The starting design is a nanobody that sits against helices and an adjoining loop of a YdhG-like domain-containing protein from Alphaproteobacteria.

Target sequence: MGKSQTVEEFLSALSHRRIDDIRALRRILLGVDPGVSERIKWNAPSFCWAGDDRITMRLHPGDRLELILHRGVKTKDASTFRFVDPTGRIEWAAPDRGVVRINDPEADIEELVALAKAWFAATA

Starting nanobody: EVQLVESGGGLVQAGESLRLSCAASGSLSNAILVGWYRQPPGKQREGVAAIILNGSITYAESVKGRFAISKANAKNTVYLQMNSLRPEDTAVYYCKVMTVRDSYWGQGTQVTVSS

Folding the sequences together gives this model.
């Protein structure tokens, strides 16, 4: 019987130059609300709210560290979806799918908490 | 390093109230989350209430309107006021402090709500 890998098991086995930043970012996202949960999705840590994945890390290729803001695996109607980006840092791929590049999560704690809280609320 | 000690648990009847306290051995100023989690019998630990970095407070849906979290910074203490308790609130309650570097948990305090 195969079992899902935990985020901690994944990170312990991960070879990535920015592992300390990844672990800090993980704690920041979990710290947004005690109801945030985590799992591995698309070979990366993913943070779930309201029953589905909403923020997923992108760690490859190389030393990439980004957050993918999304509304889960299935495509949803985005024609009326509106989100006011509190940071100005989101690079939009679609009206409800964006990318945030992470340079220094410790320096950006307040901004990242505000962004994640707003995204979870908008996509609940 | 921060040590956390919970107190205030016990056995109560449905509809009654309890107040939990969590005394921290050090400053909570660097915390990104200060909060309460609980583990019901035979179930996974779940979030209950938290104060996050900007002072915002969040609650699990199952406790909104009944529970209130607060902190006293001068005392390095976090409180959970639990009103209108139900048998479903029976659990070991844990205090948690999370920084970007680490997470600290208390040992837990048992809350049992009888019908």
């Amino acid at each position: 019987m195969g079992k899902s890998q935990t985020v901690e098991e994944f990170l312990s086995a991960l070879s990535h130059r920015r592992i300390d930043d990844i672990r800090a970012l993980r704690r920041i996202l979990l710290g947004v609300d005690p109801g945030v949960s985590e799992r591995i999705k698309w070979n990366a840590p993913s943070f779930c709210w309201a029953g589905d994945d909403r923020i997923t890390m992108r760690l490859h290729p190389g030393d990439r560290l980004e957050l993918i803001l999304h509304r889960g695996v299935k495509t949803k109607d985005a024609s009326t979806f509106r989100f006011v980006d509190p940071t100005g840092r989101i690079e939009w791929a679609a009206p409800d799918r964006g990318v945030v590049r992470i340079n220094d999560p410790e320096a950006d704690i307040e901004e990242l908490v505000a962004l994640a809280k707003a995204w979870f609320a908008a996509t609940a | 390093e921060v040590q956390l000690v919970e107190s205030g648990g016990g056995l109560v009847q449905a509809g009654e109230s309890l107040r939990l306290s969590c005394a921290a051995s050090g400053s909570l100023s660097n915390a990104i989350l200060v909060g309460w989690y609980r583990q019901p019998p035979g179930k996974q630990r779940e979030g209950v209430a938290a104060i996050i970095l900007n002072g915002s407070i969040t609650y699990a849906e199952s406790v909104k309107g009944r529970f209130a979290i607060s902190k006293a910074n001068a005392k390095n203490t976090v409180y959970l006021q639990m009103n209108s308790l139900r048998p479903e609130d029976t659990a070991v309650y844990y205090c948690k402090v999370m920084t970007v570097r680490d997470s600290y948990w208390g040992q837990g305090t048992q809350v049992t709500v009888s019908s």

All structures and binding effects here come from computational prediction, not from laboratory measurement. Residues are numbered sequentially along each chain, not by an antibody scheme.

In the binder's CDR1, I32 rests on target R27 and I28, and L33 on G31. In CDR2, I52 meets target V32 and K117, L53 lies against I109 and E110, and T58 hydrogen-bonds to D33. Binder T58, A50 and framework Y37 gather around target P34. In CDR3, M98 covers target R27 and L30, while V100 nestles among A24, I28, E106 and I109 and makes a backbone hydrogen bond to R27. Each variant is compared with its parent, the best design up to that point.

Which direction does the predicted affinity move with I52E/T99G?

Prediction: Sharply downward. Binder I52 lay against target V32 and K117, and T99 only grazed R27; the variant has no reliable placement. Putting a charge beside valine may be costly, and glycine may loosen CDR3, but the two effects cannot be separated.

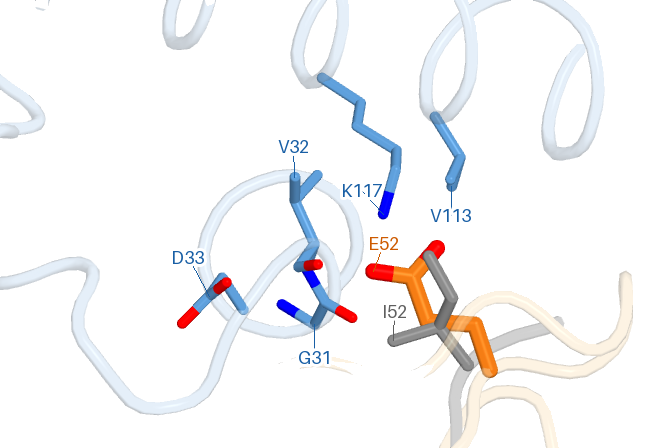
I52E laid onto the parent's pose, with the old side chain gray, the new one orange, and target residues including V32 and K117 blue. Only one of the repeated predictions is pictured each time, with dashes for its possible hydrogen bonds; the discussion ignores those that don't recur across predictions.

Is the D102F variant likely to gain or lose affinity?

Prediction: Likely neither; affinity probably holds. Aspartate and phenylalanine both just brush target R27, so this CDR3 position seems too peripheral for a ring to help.

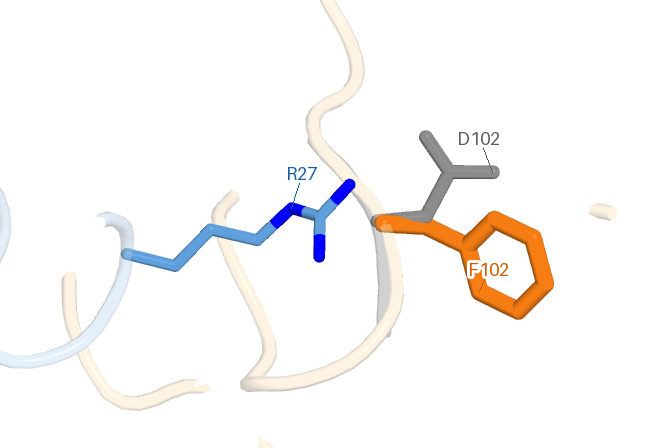
D102F beside target R27.

Could T58W/R101H cost the binder some of its modelled grip?

Prediction: Yes, the grip loosens greatly. Binder T58 engaged target D33 and P34, whereas R101 scarcely reached R27 and E106. No convincing bound arrangement remains. Tryptophan may crowd the target loop, though histidine could contribute to the loss.

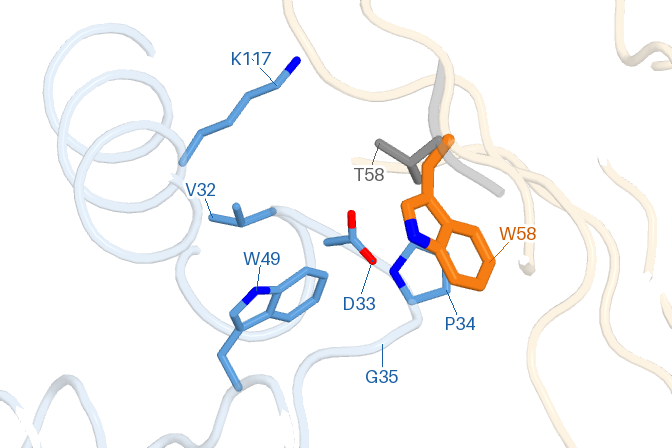
T58W near target D33, P34 and W49.

Which way does the computed affinity go with I52T/L53F?

Prediction: Far downward. These CDR2 neighbours spanned target V32, K117, I109 and E110, and the variant cannot be placed with confidence. Threonine offers less nonpolar surface and phenylalanine needs more room, so either could spoil the fit.

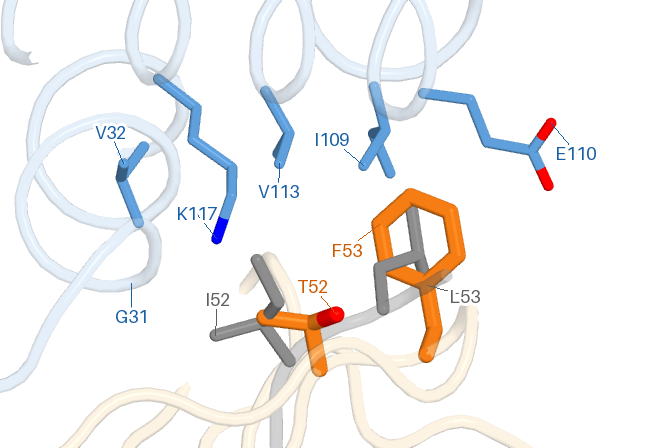
I52T/L53F laid onto the parent's pose, near target V32, I109, E110 and K117.

Is I52L/M98G likely to raise or lower affinity?

Prediction: Likely to lower it greatly. The binding position becomes uncertain. Glycine removes the side chain that covered target R27 and L30, while leucine changes the branching beside V32. The lost packing is a plausible cause, but neither swap is tested alone.

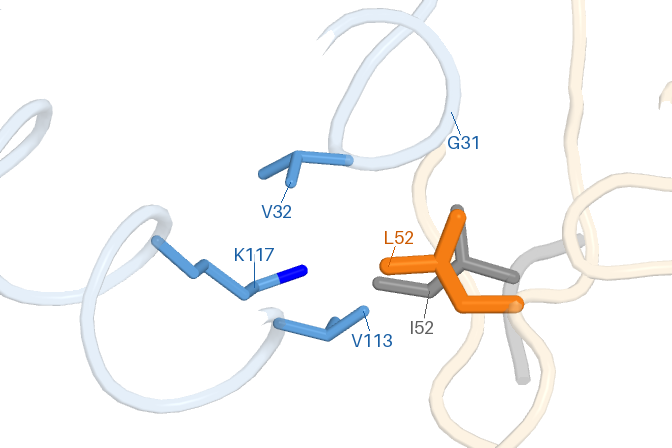
I52L near target V32, V113 and K117.

Could T58H weaken the binder's predicted hold?

Prediction: Yes, severely. Threonine fitted against target D33 and P34 and hydrogen-bonded to D33. Histidine alone is enough to leave the binder without a dependable placement, suggesting that a ring fits poorly beside this loop.

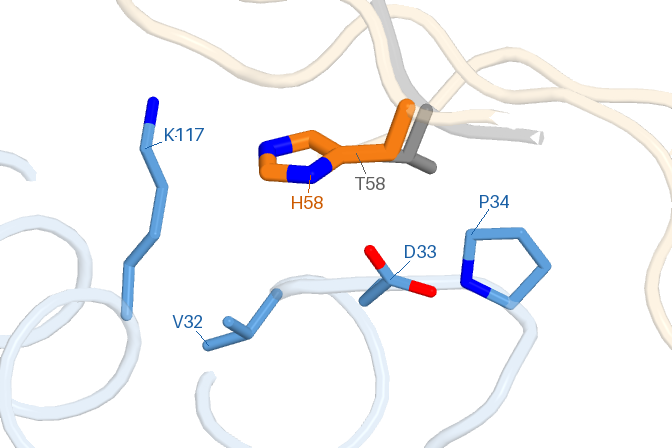
T58H beside target D33 and P34.

Where does the expected affinity move with V100I?

Prediction: Upward. Isoleucine keeps valine's contacts with target A24, I28 and E106 and the backbone bond to R27, while target I109 now meets binder I32 instead. One extra carbon probably fills this largely nonpolar patch better. This variant replaces the starting design as parent.

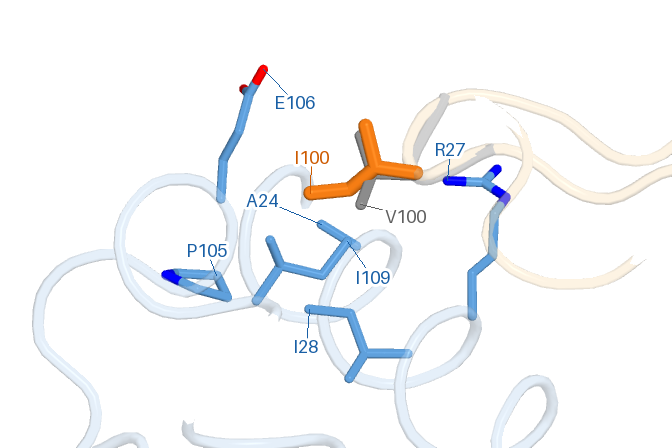
V100I among target A24, R27, I28, E106 and I109.

Is T58V likely to add affinity or take it away?

Prediction: Likely neither. In this parent, binder T58 touches target D33 without the earlier hydrogen bond. Valine, similar in size, keeps that contact and adds P34 to no clear benefit, so threonine stays.

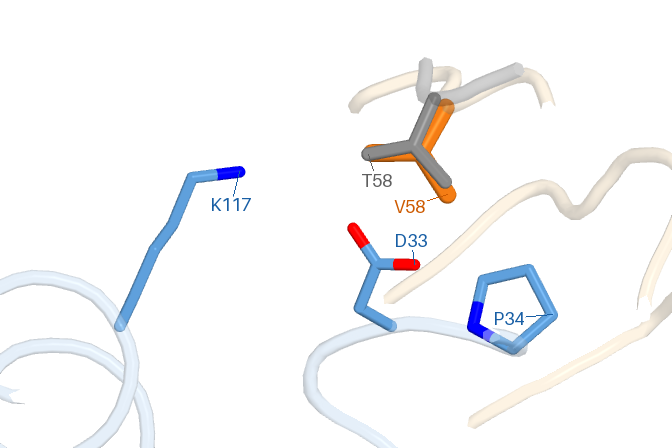
T58V near target D33, P34 and K117.

Could L28I/L53R cost the binder some of its computed grip?

Prediction: No, the grip tightens. Binder L53 lay on target I109, E110 and V113; arginine keeps the first two and forms a salt bridge with E110. Binder I32 loses target I109, and position 28 in CDR1 has no lasting target contact before or after. The charge pair is the likelier explanation, although it is not isolated. Both swaps are carried forward.

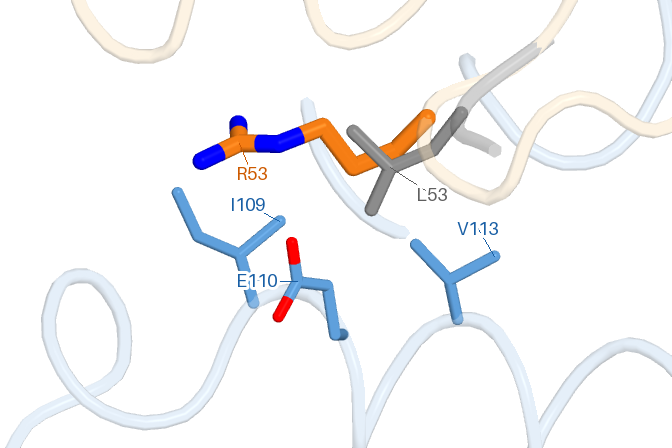
L53R beside target I109, E110 and V113.

Which direction does the modelled affinity take with D102E?

Prediction: Neither; it stays about level. The longer acid still only skims target R27. Binder L33 loses a contact that it makes with target P34 in this parent, at no evident cost.

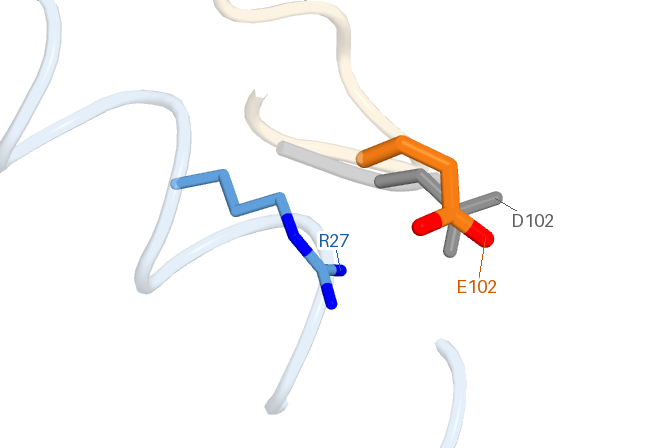
D102E beside target R27.

With R53 now in the binder, is T58V likely to gain or lose affinity?

Prediction: Likely to lose a great deal. Valine again touches target D33 and adds P34, while binder L33 lets go of P34. That same loss was harmless with D102E, so the contacts do not explain the drop.

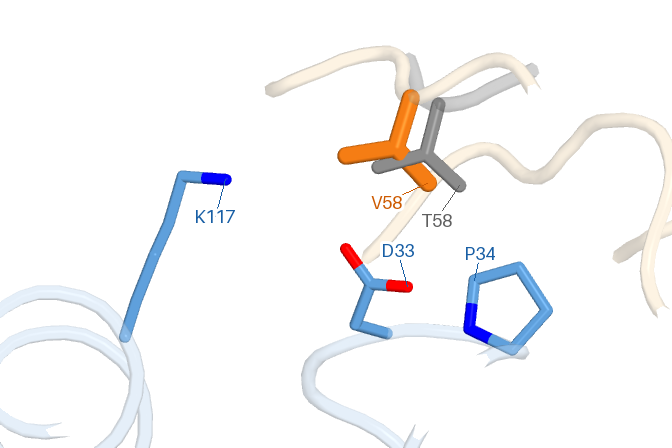
T58V with target D33, P34 and K117.

Could M98I loosen the predicted grip?

Prediction: No, it tightens greatly. Isoleucine covers target R27 and L30, as methionine did. Elsewhere, binder I32 leaves target R27, L33 leaves P34, and R101 loses a backbone hydrogen bond to R27. The contacts alone do not account for the gain; perhaps a stiffer, branched side chain sits more snugly on the helix. This variant becomes the parent.

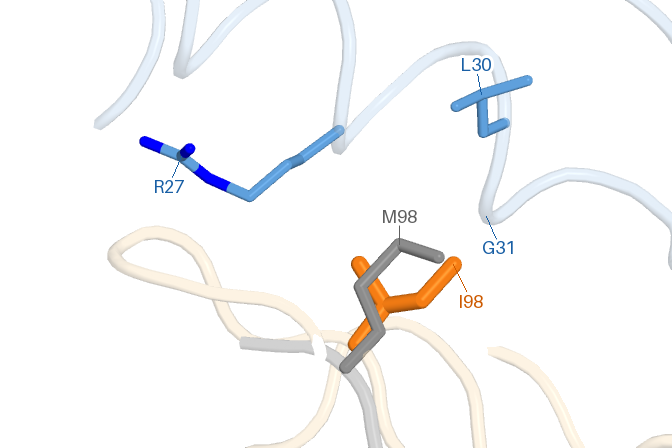
M98I against target R27, L30 and G31.

Which way does the expected affinity shift with I32L/T58L?

Prediction: Steeply downward. Binder I32 rested on target I28 and G31, and T58 on D33, but the variant finds no trustworthy position. Leucine branches farther from the backbone than either original residue, which may upset the fit at one or both sites.

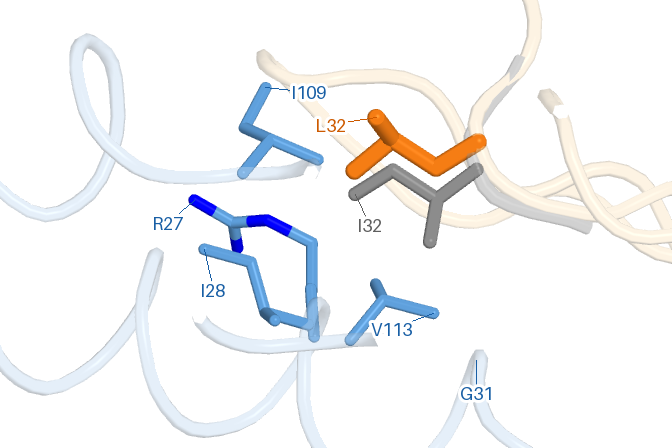
I32L laid onto the parent's pose, near target R27, I28 and G31.

Is R101K likely to strengthen or weaken binding?

Prediction: Likely neither. Arginine made only glancing contact with target R27, whereas lysine forms a salt bridge with E106. An exposed charge pair may barely repay the cost of displacing water. The swap is not kept.

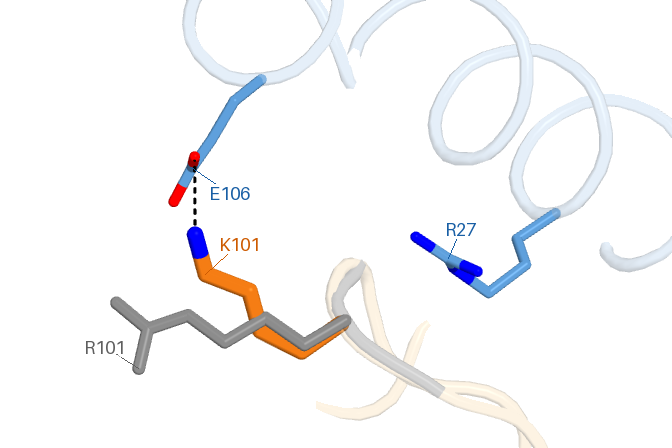
R101K near target R27 and E106.

With I98 in the binder, could T58V cost some modelled grip?

Prediction: No, the grip stays much as before. Valine once more retains target D33 and adds P34. Its effect appears to vary with the parent despite similar contacts, and threonine is retained.

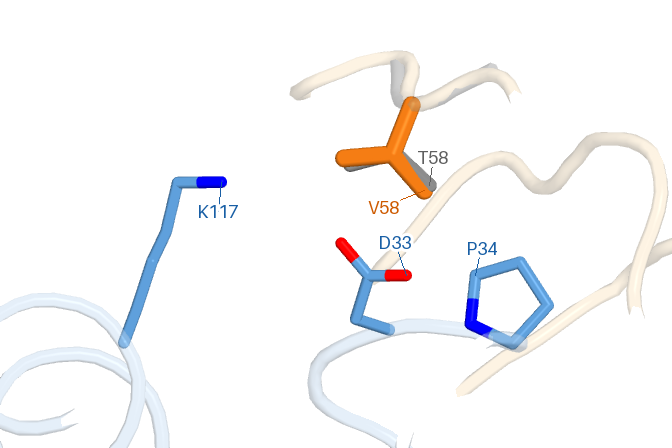
T58V alongside target D33, P34 and K117.

Where does the computed affinity go with T58L/T99R?

Prediction: Downward. Leucine adds target P34 to threonine's D33 contact, R99 hardly reaches target R27, just like T99, and binder I32 regains R27. Extra bulk at the loop or repulsion between the arginines could be responsible.

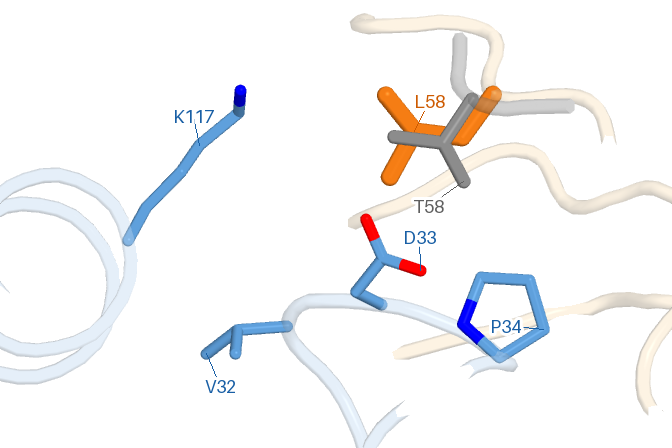
T58L near target V32, D33, P34 and K117.

Is the L33I variant likely to gain or lose affinity?

Prediction: Likely to lose much of it. Leucine touched target G31, while isoleucine also reaches D33 and P34. Binder S56 gains a hydrogen bond to target K117, and T58 gains one to D33 along with a P34 contact. These additions leave the loss unexplained: more contacts need not mean a better design.

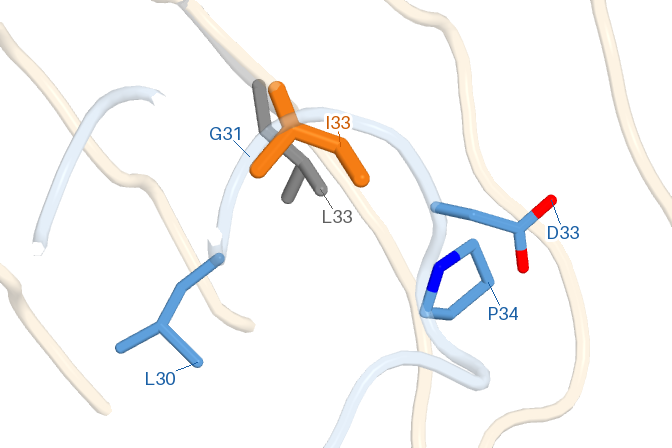
L33I among target L30, G31, D33 and P34.

The best design overall carries L28I/L53R/M98I/V100I. It is predicted to bind far better than the start, with a confidently modelled interface.

Final nanobody: EVQLVESGGGLVQAGESLRLSCAASGSISNAILVGWYRQPPGKQREGVAAIIRNGSITYAESVKGRFAISKANAKNTVYLQMNSLRPEDTAVYYCKVITIRDSYWGQGTQVTVSS

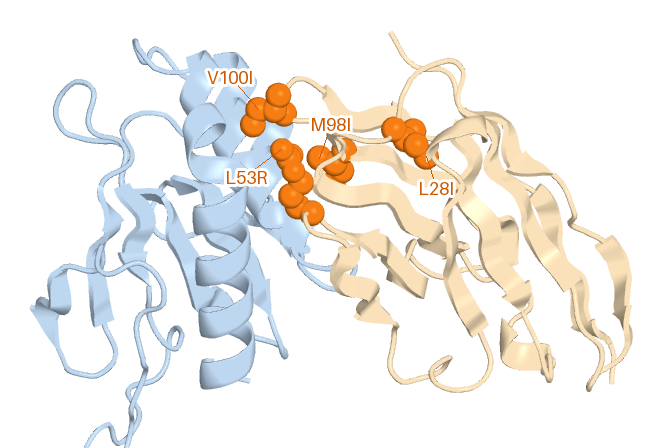
The final complex, with the target pale blue, the binder pale orange, and the side chains of L28I/L53R/M98I/V100I as orange spheres.

The predictions favor branched, nonpolar CDR3 side chains against the target's helices: binder I98 on target R27 and L30, and I100 among A24, I28, E106 and I109, with its backbone bond to R27. They also favor binder R53 paired with target E110, though that swap was tested only alongside L28I. The rest of the interface is best kept: binder I32 on target I28 and G31, L33 on G31, I52 on V32, Y37 and A50 on P34, and the small T58 on D33.

The predictions argue against isoleucine at binder position 33 and bulky residues at 58, where even valine is neutral at best. Replacing I32 or I52, or cutting position 98 down to glycine, also looks risky, although that evidence comes only from paired swaps. Single swaps at the peripheral positions 101 and 102 bring no predicted gain, even when they add a salt bridge.